# Mutational analysis of a minibinder against a Lar family protein

The target was the restriction alleviation protein, Lar family, from Dorea.

Target sequence: MKYSERLKPCPFCGKKAEFRTNTTGTNGENFKYRFNIRCRNCGMNSSHIYGVEITFRNGDFVIIEDESDKAVEEWNRRAEDGKTD

Starting binder: QLARVFGFKNEKDFKKLAKAADKFLADLKGKPEAQRLVKQLVADIYLYHRLGIDEEDFEDEFARNLAKAAARAKKYGVSEEEFVKKFENVLKQV

The predicted pose of the binder on its target:
């Protein structure tokens, strides 16, 4: 399942939120990624930039560290809090 | 070139990609830096799909990454043209 399908609408404008990639790098043989969440309509961004490390080994993808769940949870919490109106 | 990846639904689909990439990696035996460039591109595809990156953004970012990898491959004895051609063939195998 794709993580973007778990995102609640933007707390400011109610439009669809999306993931955006930022930078890539390496940590030894691991591939490091930075990403955030934003609303394309109003430009609202997640409060943090999140990371994931992946390696491709023996024909398989291995996740070393993954902040994707944290990113979704924090975004969705803001969406819930923003519904005070 | 990414149309088939956008239709991926499960890990079986990514195993096809990984298997196709192994053929290219085998051609690069003895060139570990070039192999790492290939592995990076495969990992990019996996992550971008997993996150659900918008397809237009995915295509733009991947095209940039492939071009960068191909330019760097020249340092390791693989022409830019050959690198792009072979990686596009990897994508055709899925």
């Amino acid at each position: 399942m794709k993580y973007s399908e778990r995102l609640k609408p933007c707390p400011f404008c109610g439009k669809k939120a999306e993931f955006r990639t930022n930078t890539t790098g390496t940590n030894g043989e691991n591939f490091k990624y930075r990403f955030n969440i934003r609303c394309r309509n109003c430009g609202m961004n997640s409060s943090h930039i999140y990371g994931v490390e992946i390696t491709f080994r023996n024909g398989d993808f291995v996740i070393i560290e993954d902040e994707s769940d944290k990113a979704v949870e924090e975004w969705n919490r803001r969406a819930e809090d923003g519904k005070t109106d | 070139q990414l149309a088939r990846v956008f239709g991926f639904k499960n890990e079986k689909d990514f195993k096809k990609l990984a298997k196709a990439a192994d053929k290219f990696l085998a051609d690069l035996k003895g060139k570990p830096e070039a192999q790492r460039l290939v592995k990076q591109l495969v990992a990019d595809i996996y992550l971008y799909h997993r996150l659900g990156i918008d397809e237009e953004d995915f295509e733009d970012e991947f095209a940039r990454n492939l071009a960068k990898a191909a330019a760097r491959a020249k340092k390791y004895g693989v022409s830019e043209e050959e690198f792009v051609k072979k990686f596009e063939n990897v994508l055709k195998q899925v």

All structures and effects on binding were computed rather than measured.

## 1. V42T

The binder was changed by V42T, and the predicted result was impaired binding. In binder helix 3, threonine kept the valine's contacts with target F56 and F61. Placing a hydroxyl against these nonpolar rings probably carried a desolvation cost.

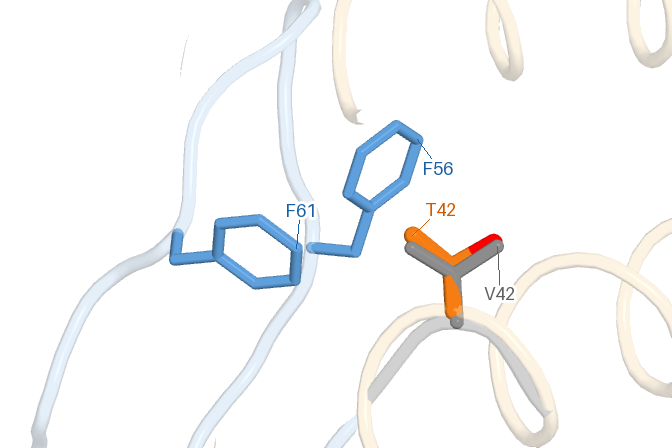
V42T with target F56 and F61, showing the old side chain in gray, the new one in orange and target residues in blue. The close-ups each come from a single predicted structure, whose polar contacts are dashed; the description keeps to bonds found in a majority of the models.

## 2. F14Y+A43Y

The predicted affinity of F14Y+A43Y fell far behind the incumbent's. Y14, in helix 2, still touched target F61. In helix 3, A43 had contacted only target F31, whereas tyrosine also reached Y33, I54, T55, F56 and F61. However, binder Q40 and D44 lost hydrogen bonds to target Y33. The large ring may have crowded the interface, although neither mutation was tested alone.

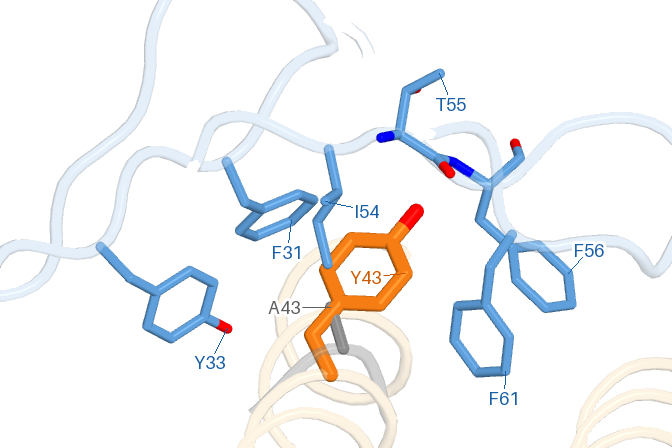
A43Y with target F31, Y33, I54, T55, F56 and F61.

## 3. L25F+V42E

With L25F+V42E, the modelled complex seemed more loosely bound. Both positions lost contact with target F56: F25, in helix 2, had no steady partner, and E42 retained only target F61. A carboxylate beside an aromatic patch plausibly shared threonine's polarity problem, but L25F may also have contributed.

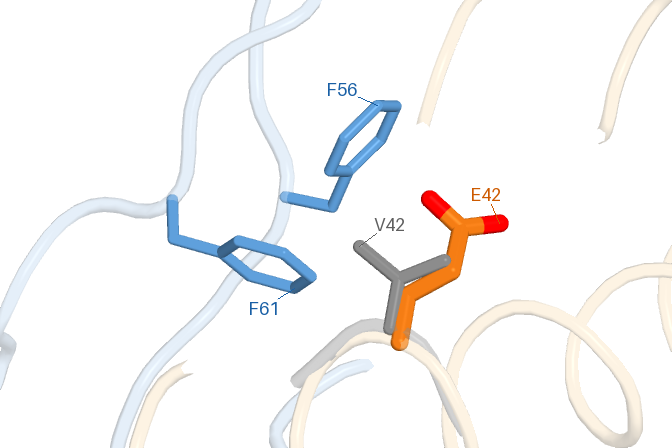
V42E with target F56 and F61.

## 4. A18P+L51I

Predicted affinity for A18P+L51I was essentially unaltered. Proline in helix 2 kept the alanine's contacts with target F56 and G59 and added D60 and F61. I51, at the end of helix 3, stayed against target Y3 and F19 and exchanged F35 for V52. Gains and losses may have balanced, and the starting design remained the incumbent.

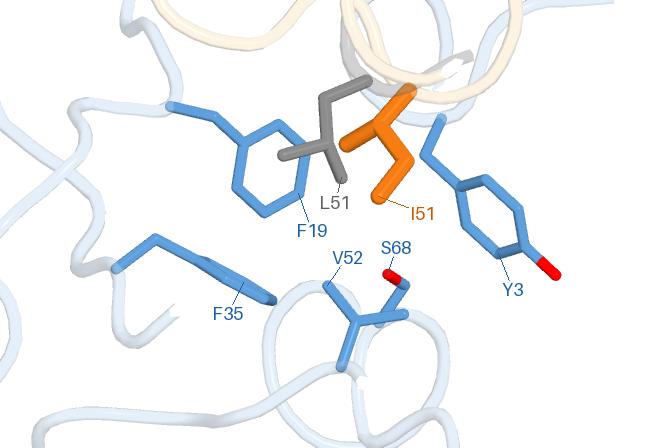
L51I with target Y3, F19, F35, V52 and S68.

## 5. R36E+A43G

The R36E+A43G variant was predicted to bind much more loosely. Charge reversal in helix 3 removed the salt bridge from binder R36 to target E29 and most of its contact with F31. G43 also lost target F31 and only grazed Y33 and I54. Glycine can destabilize a helix as well, but the two effects were not separated.

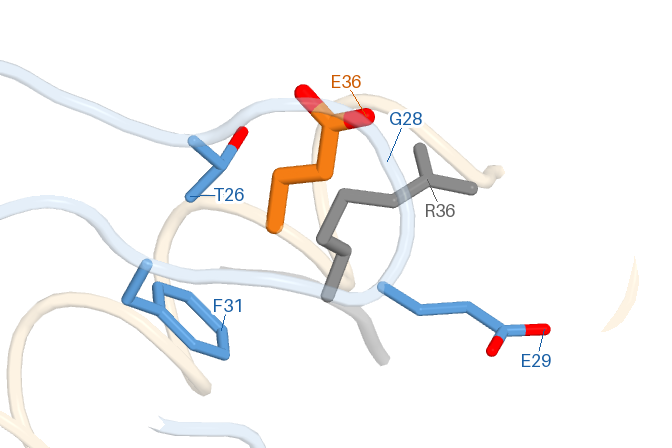
R36E with target T26, G28, E29 and F31.

## 6. Q40H

Q40H did not appreciably move predicted binding. Histidine kept the glutamine's contact with target F31 and hydrogen-bonded to T24 instead of Y33. This helix 3 position apparently accepted either polar partner.

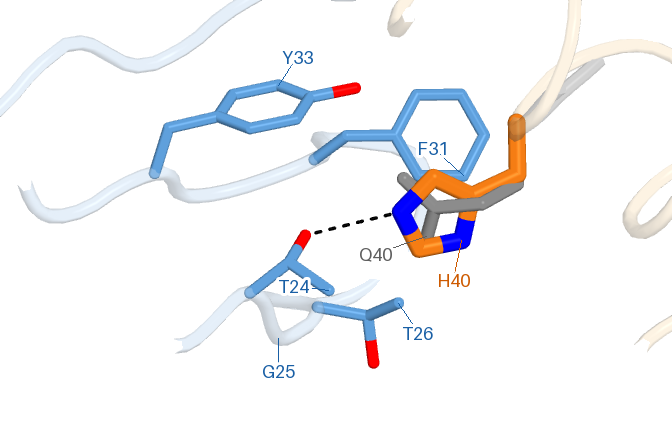
Q40H with target T24, G25, T26, F31 and Y33.

## 7. G52L+E61S

G52L+E61S brought a large impairment in predicted binding. Binder G52, in the loop after helix 3, had only brushed target K2 and S4. Leucine leaned against K2, while binder R50 lost its backbone hydrogen bond to target Y3. In helix 4, S61 gave up a marginal contact with target T21. The turn may depend on glycine's backbone freedom, though G52L was not isolated.

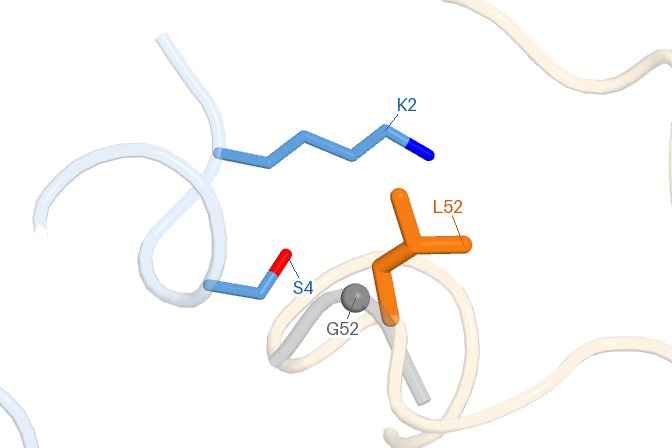
G52L with target K2 and S4.

## 8. Y46M+D57E

Set against the incumbent, Y46M+D57E came out about even in predicted affinity. M46, in helix 3, kept target F61 but lost I54. E57, in helix 4, lost the salt bridge to target R40 and stayed near the like-charged E18. A new salt bridge between binder K39 and target E29 may have compensated.

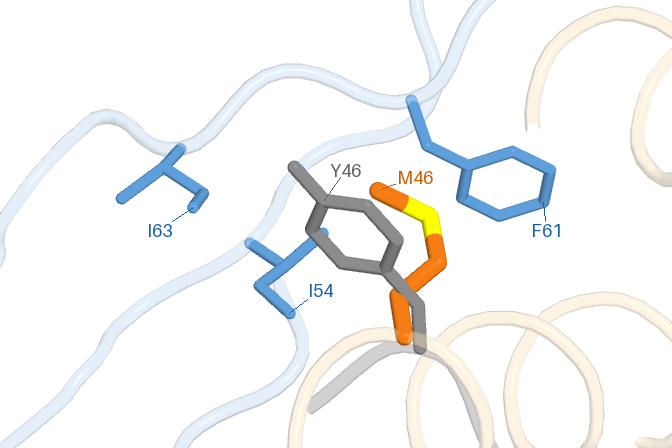
Y46M with target I54, F61 and I63.

## 9. A18G

With A18G, the modelled complex seemed more tightly bound, and this variant became the incumbent. Alanine had rested against target F56 and G59, which glycine only skimmed. The contacts did not explain the gain.

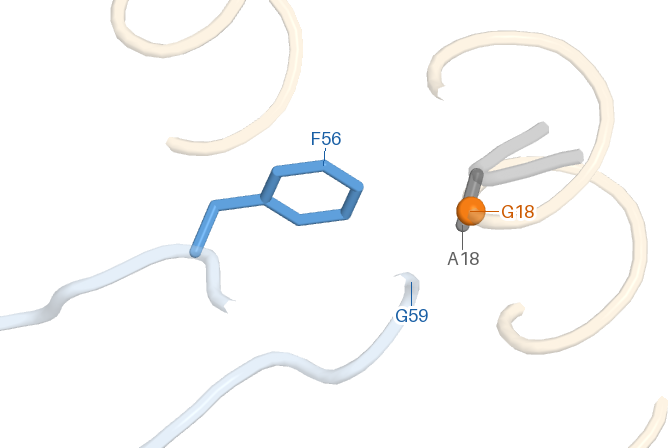
A18G with target F56 and G59.

## 10. D22Q+A43T

Predicted affinity for D22Q+A43T was improved, and both mutations were carried forward with A18G. In helix 2, D22 had hydrogen-bonded to the backbone of target G59, whereas glutamine lay against F56, N58 and G59. T43 kept target F31 and added Y33 and I54, while binder E61 gained a hydrogen bond to target T21. Threonine may have filled space that alanine left open without tyrosine's bulk, but the credit could not be divided between the mutations.

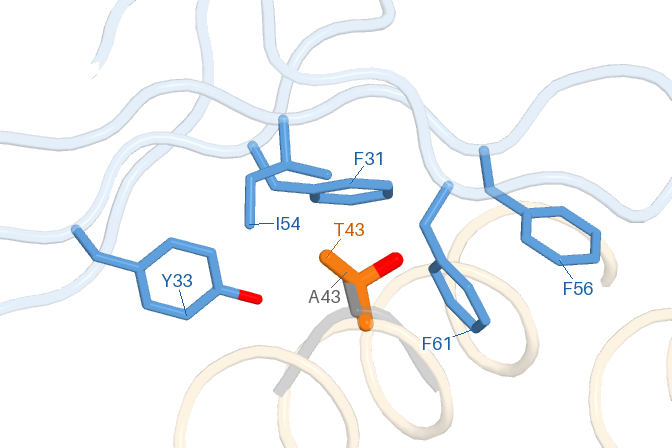
A43T with target F31, Y33, I54, F56 and F61.

## 11. Y48W

The Y48W variant was predicted to bind much as the incumbent did. Tryptophan, like tyrosine at this helix 3 position, contacted only target T21, so the larger ring found no new partner. Binder E61 lost its hydrogen bond to that threonine at no evident net cost.

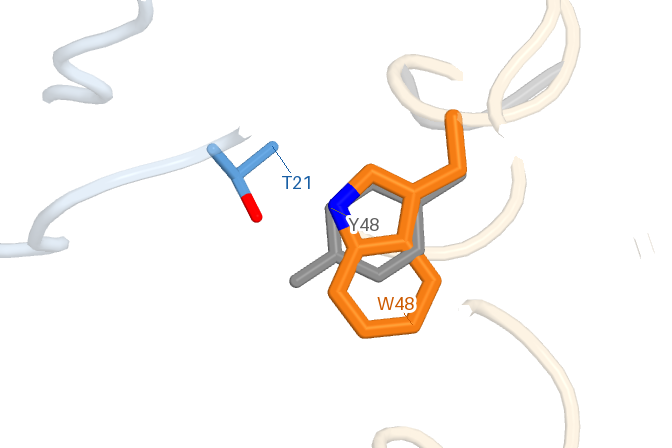
Y48W with target T21.

## 12. L47F

L47F pushed predicted binding neither up nor down. Phenylalanine in helix 3 retained target Y33 and V52, lost I54, and reached T21 and F35. This largely hydrophobic site appeared to accept either nonpolar side chain.

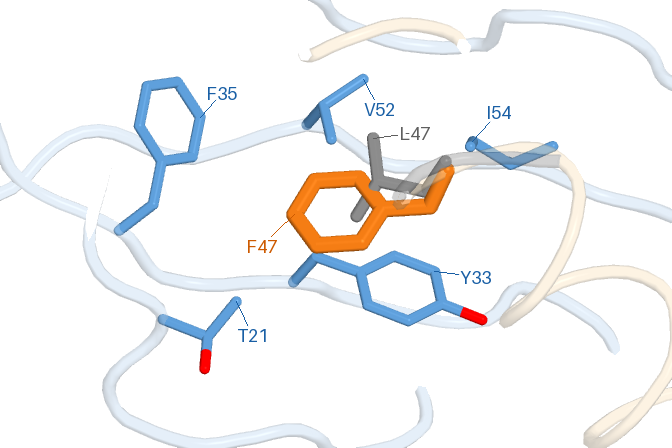
L47F with target T21, Y33, F35, V52 and I54.

## 13. T43M+L47Y

The binder was changed by T43M+L47Y, and predicted binding was impaired. M43 extended the threonine's contacts to target T55, F56 and F61, much as tyrosine had there. Y47 lost target I54 and hydrogen-bonded to T21. Nearby, binder Q22 lost contact with target F56, and binder R36 with target F31. Since phenylalanine was tolerated at 47, the likely causes were excess bulk at 43, the added hydroxyl at 47, or both.

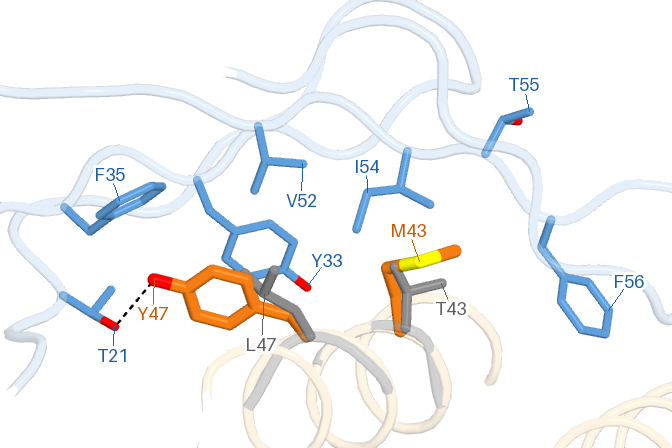
T43M+L47Y with target T21, Y33, F35, V52, I54, T55 and F56.

## 14. N10S+V42A

The predicted affinity of N10S+V42A came out roughly level with the incumbent's. Binder loop position 10 made no lasting target contact with either side chain. A42 kept target F61 but lost F56. Together with the earlier threonine and glutamate variants, this suggested that position 42 tolerated a smaller side chain better than a polar one.

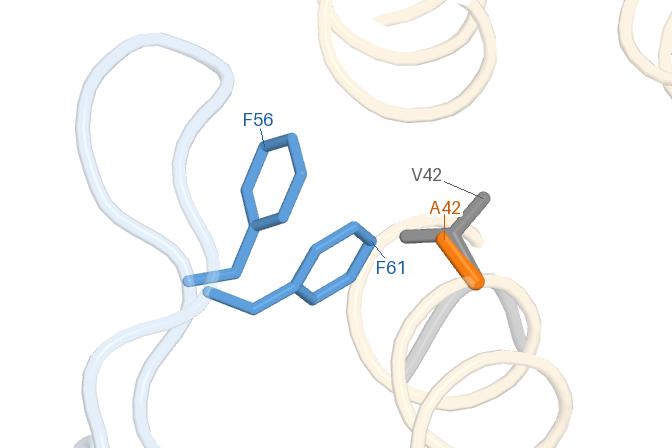
V42A with target F56 and F61.

## 15. E61M

With E61M, the modelled complex seemed about as tightly bound. Methionine gave up the glutamate's hydrogen bond to target T21 and made only glancing contact. As with Y48W, that bond appeared dispensable.

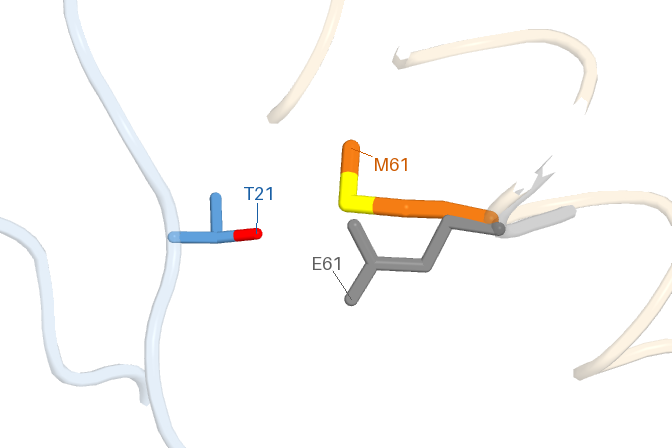
E61M with target T21.

## 16. D54N

Predicted affinity for D54N was essentially unchanged. Both side chains at this binder loop position lay at the fringe of target E18, probably too far away for removal of the negative charge to matter.

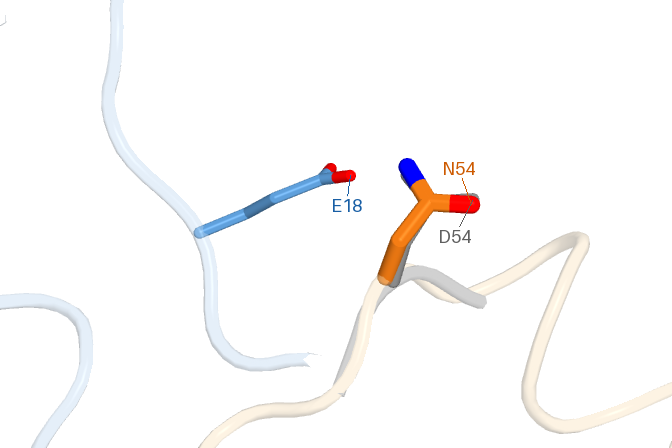
D54N with target E18.

## 17. H49F+L91A

The H49F+L91A variant was predicted to bind more loosely. F49, in helix 3, made firmer contact with target K2 than histidine had. Position 91, in helix 5, had no steady target contact before or after. The contacts did not account for the decline, although shortening L91 may have weakened the binder's own fold.

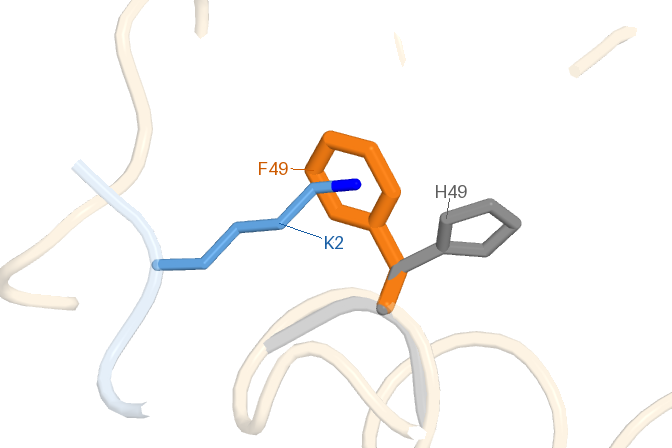
H49F with target K2.

## Final design and target preferences

The best design was A18G+D22Q+A43T, which had a confidently modelled interface and was predicted to bind better than the starting design.

Final binder: QLARVFGFKNEKDFKKLGKAAQKFLADLKGKPEAQRLVKQLVTDIYLYHRLGIDEEDFEDEFARNLAKAAARAKKYGVSEEEFVKKFENVLKQV

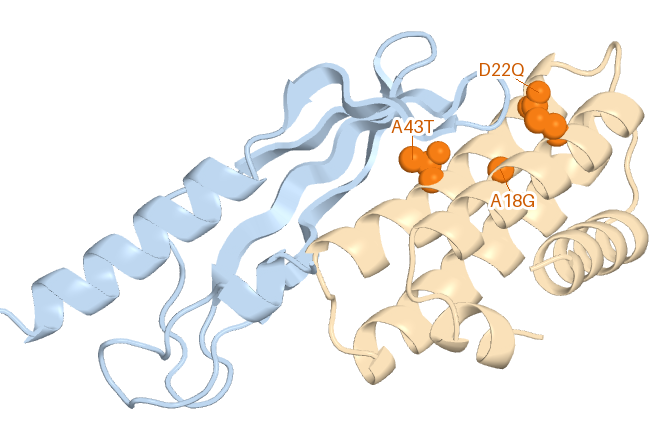
The final complex, with the target in pale blue, the binder in pale orange and side chains that differ from the start as orange spheres.

The predictions favored a largely nonpolar face against the target's strands. Binder F14, L17, A21, Q22, L25, K39, V42 and Y46 covered target F56 and F61. Binder T43 and L47 met target Y33 and I54, and binder L51 lay against target Y3, F19 and F35. Preferred side chains were glycine at 18, a small nonpolar residue at 42, leucine or phenylalanine at 47, and glutamine at 22 paired with threonine at 43.

Polar contacts, never varied alone, ran from binder D44 to target Y33, from binder R50 to target Y3 and D66, and from the backbone of binder L51 and G52 to target S4. Binder positions 40, 48, 54 and 61 each tolerated a single substitution without predicted gain.

The predictions argued most directly against a polar residue at binder position 42. On evidence from paired mutations, they also disfavored glycine or bulky residues at 43, reversing the charge of R36, and replacing G52 with leucine. Additional contacts alone were no reliable guide to tighter predicted binding.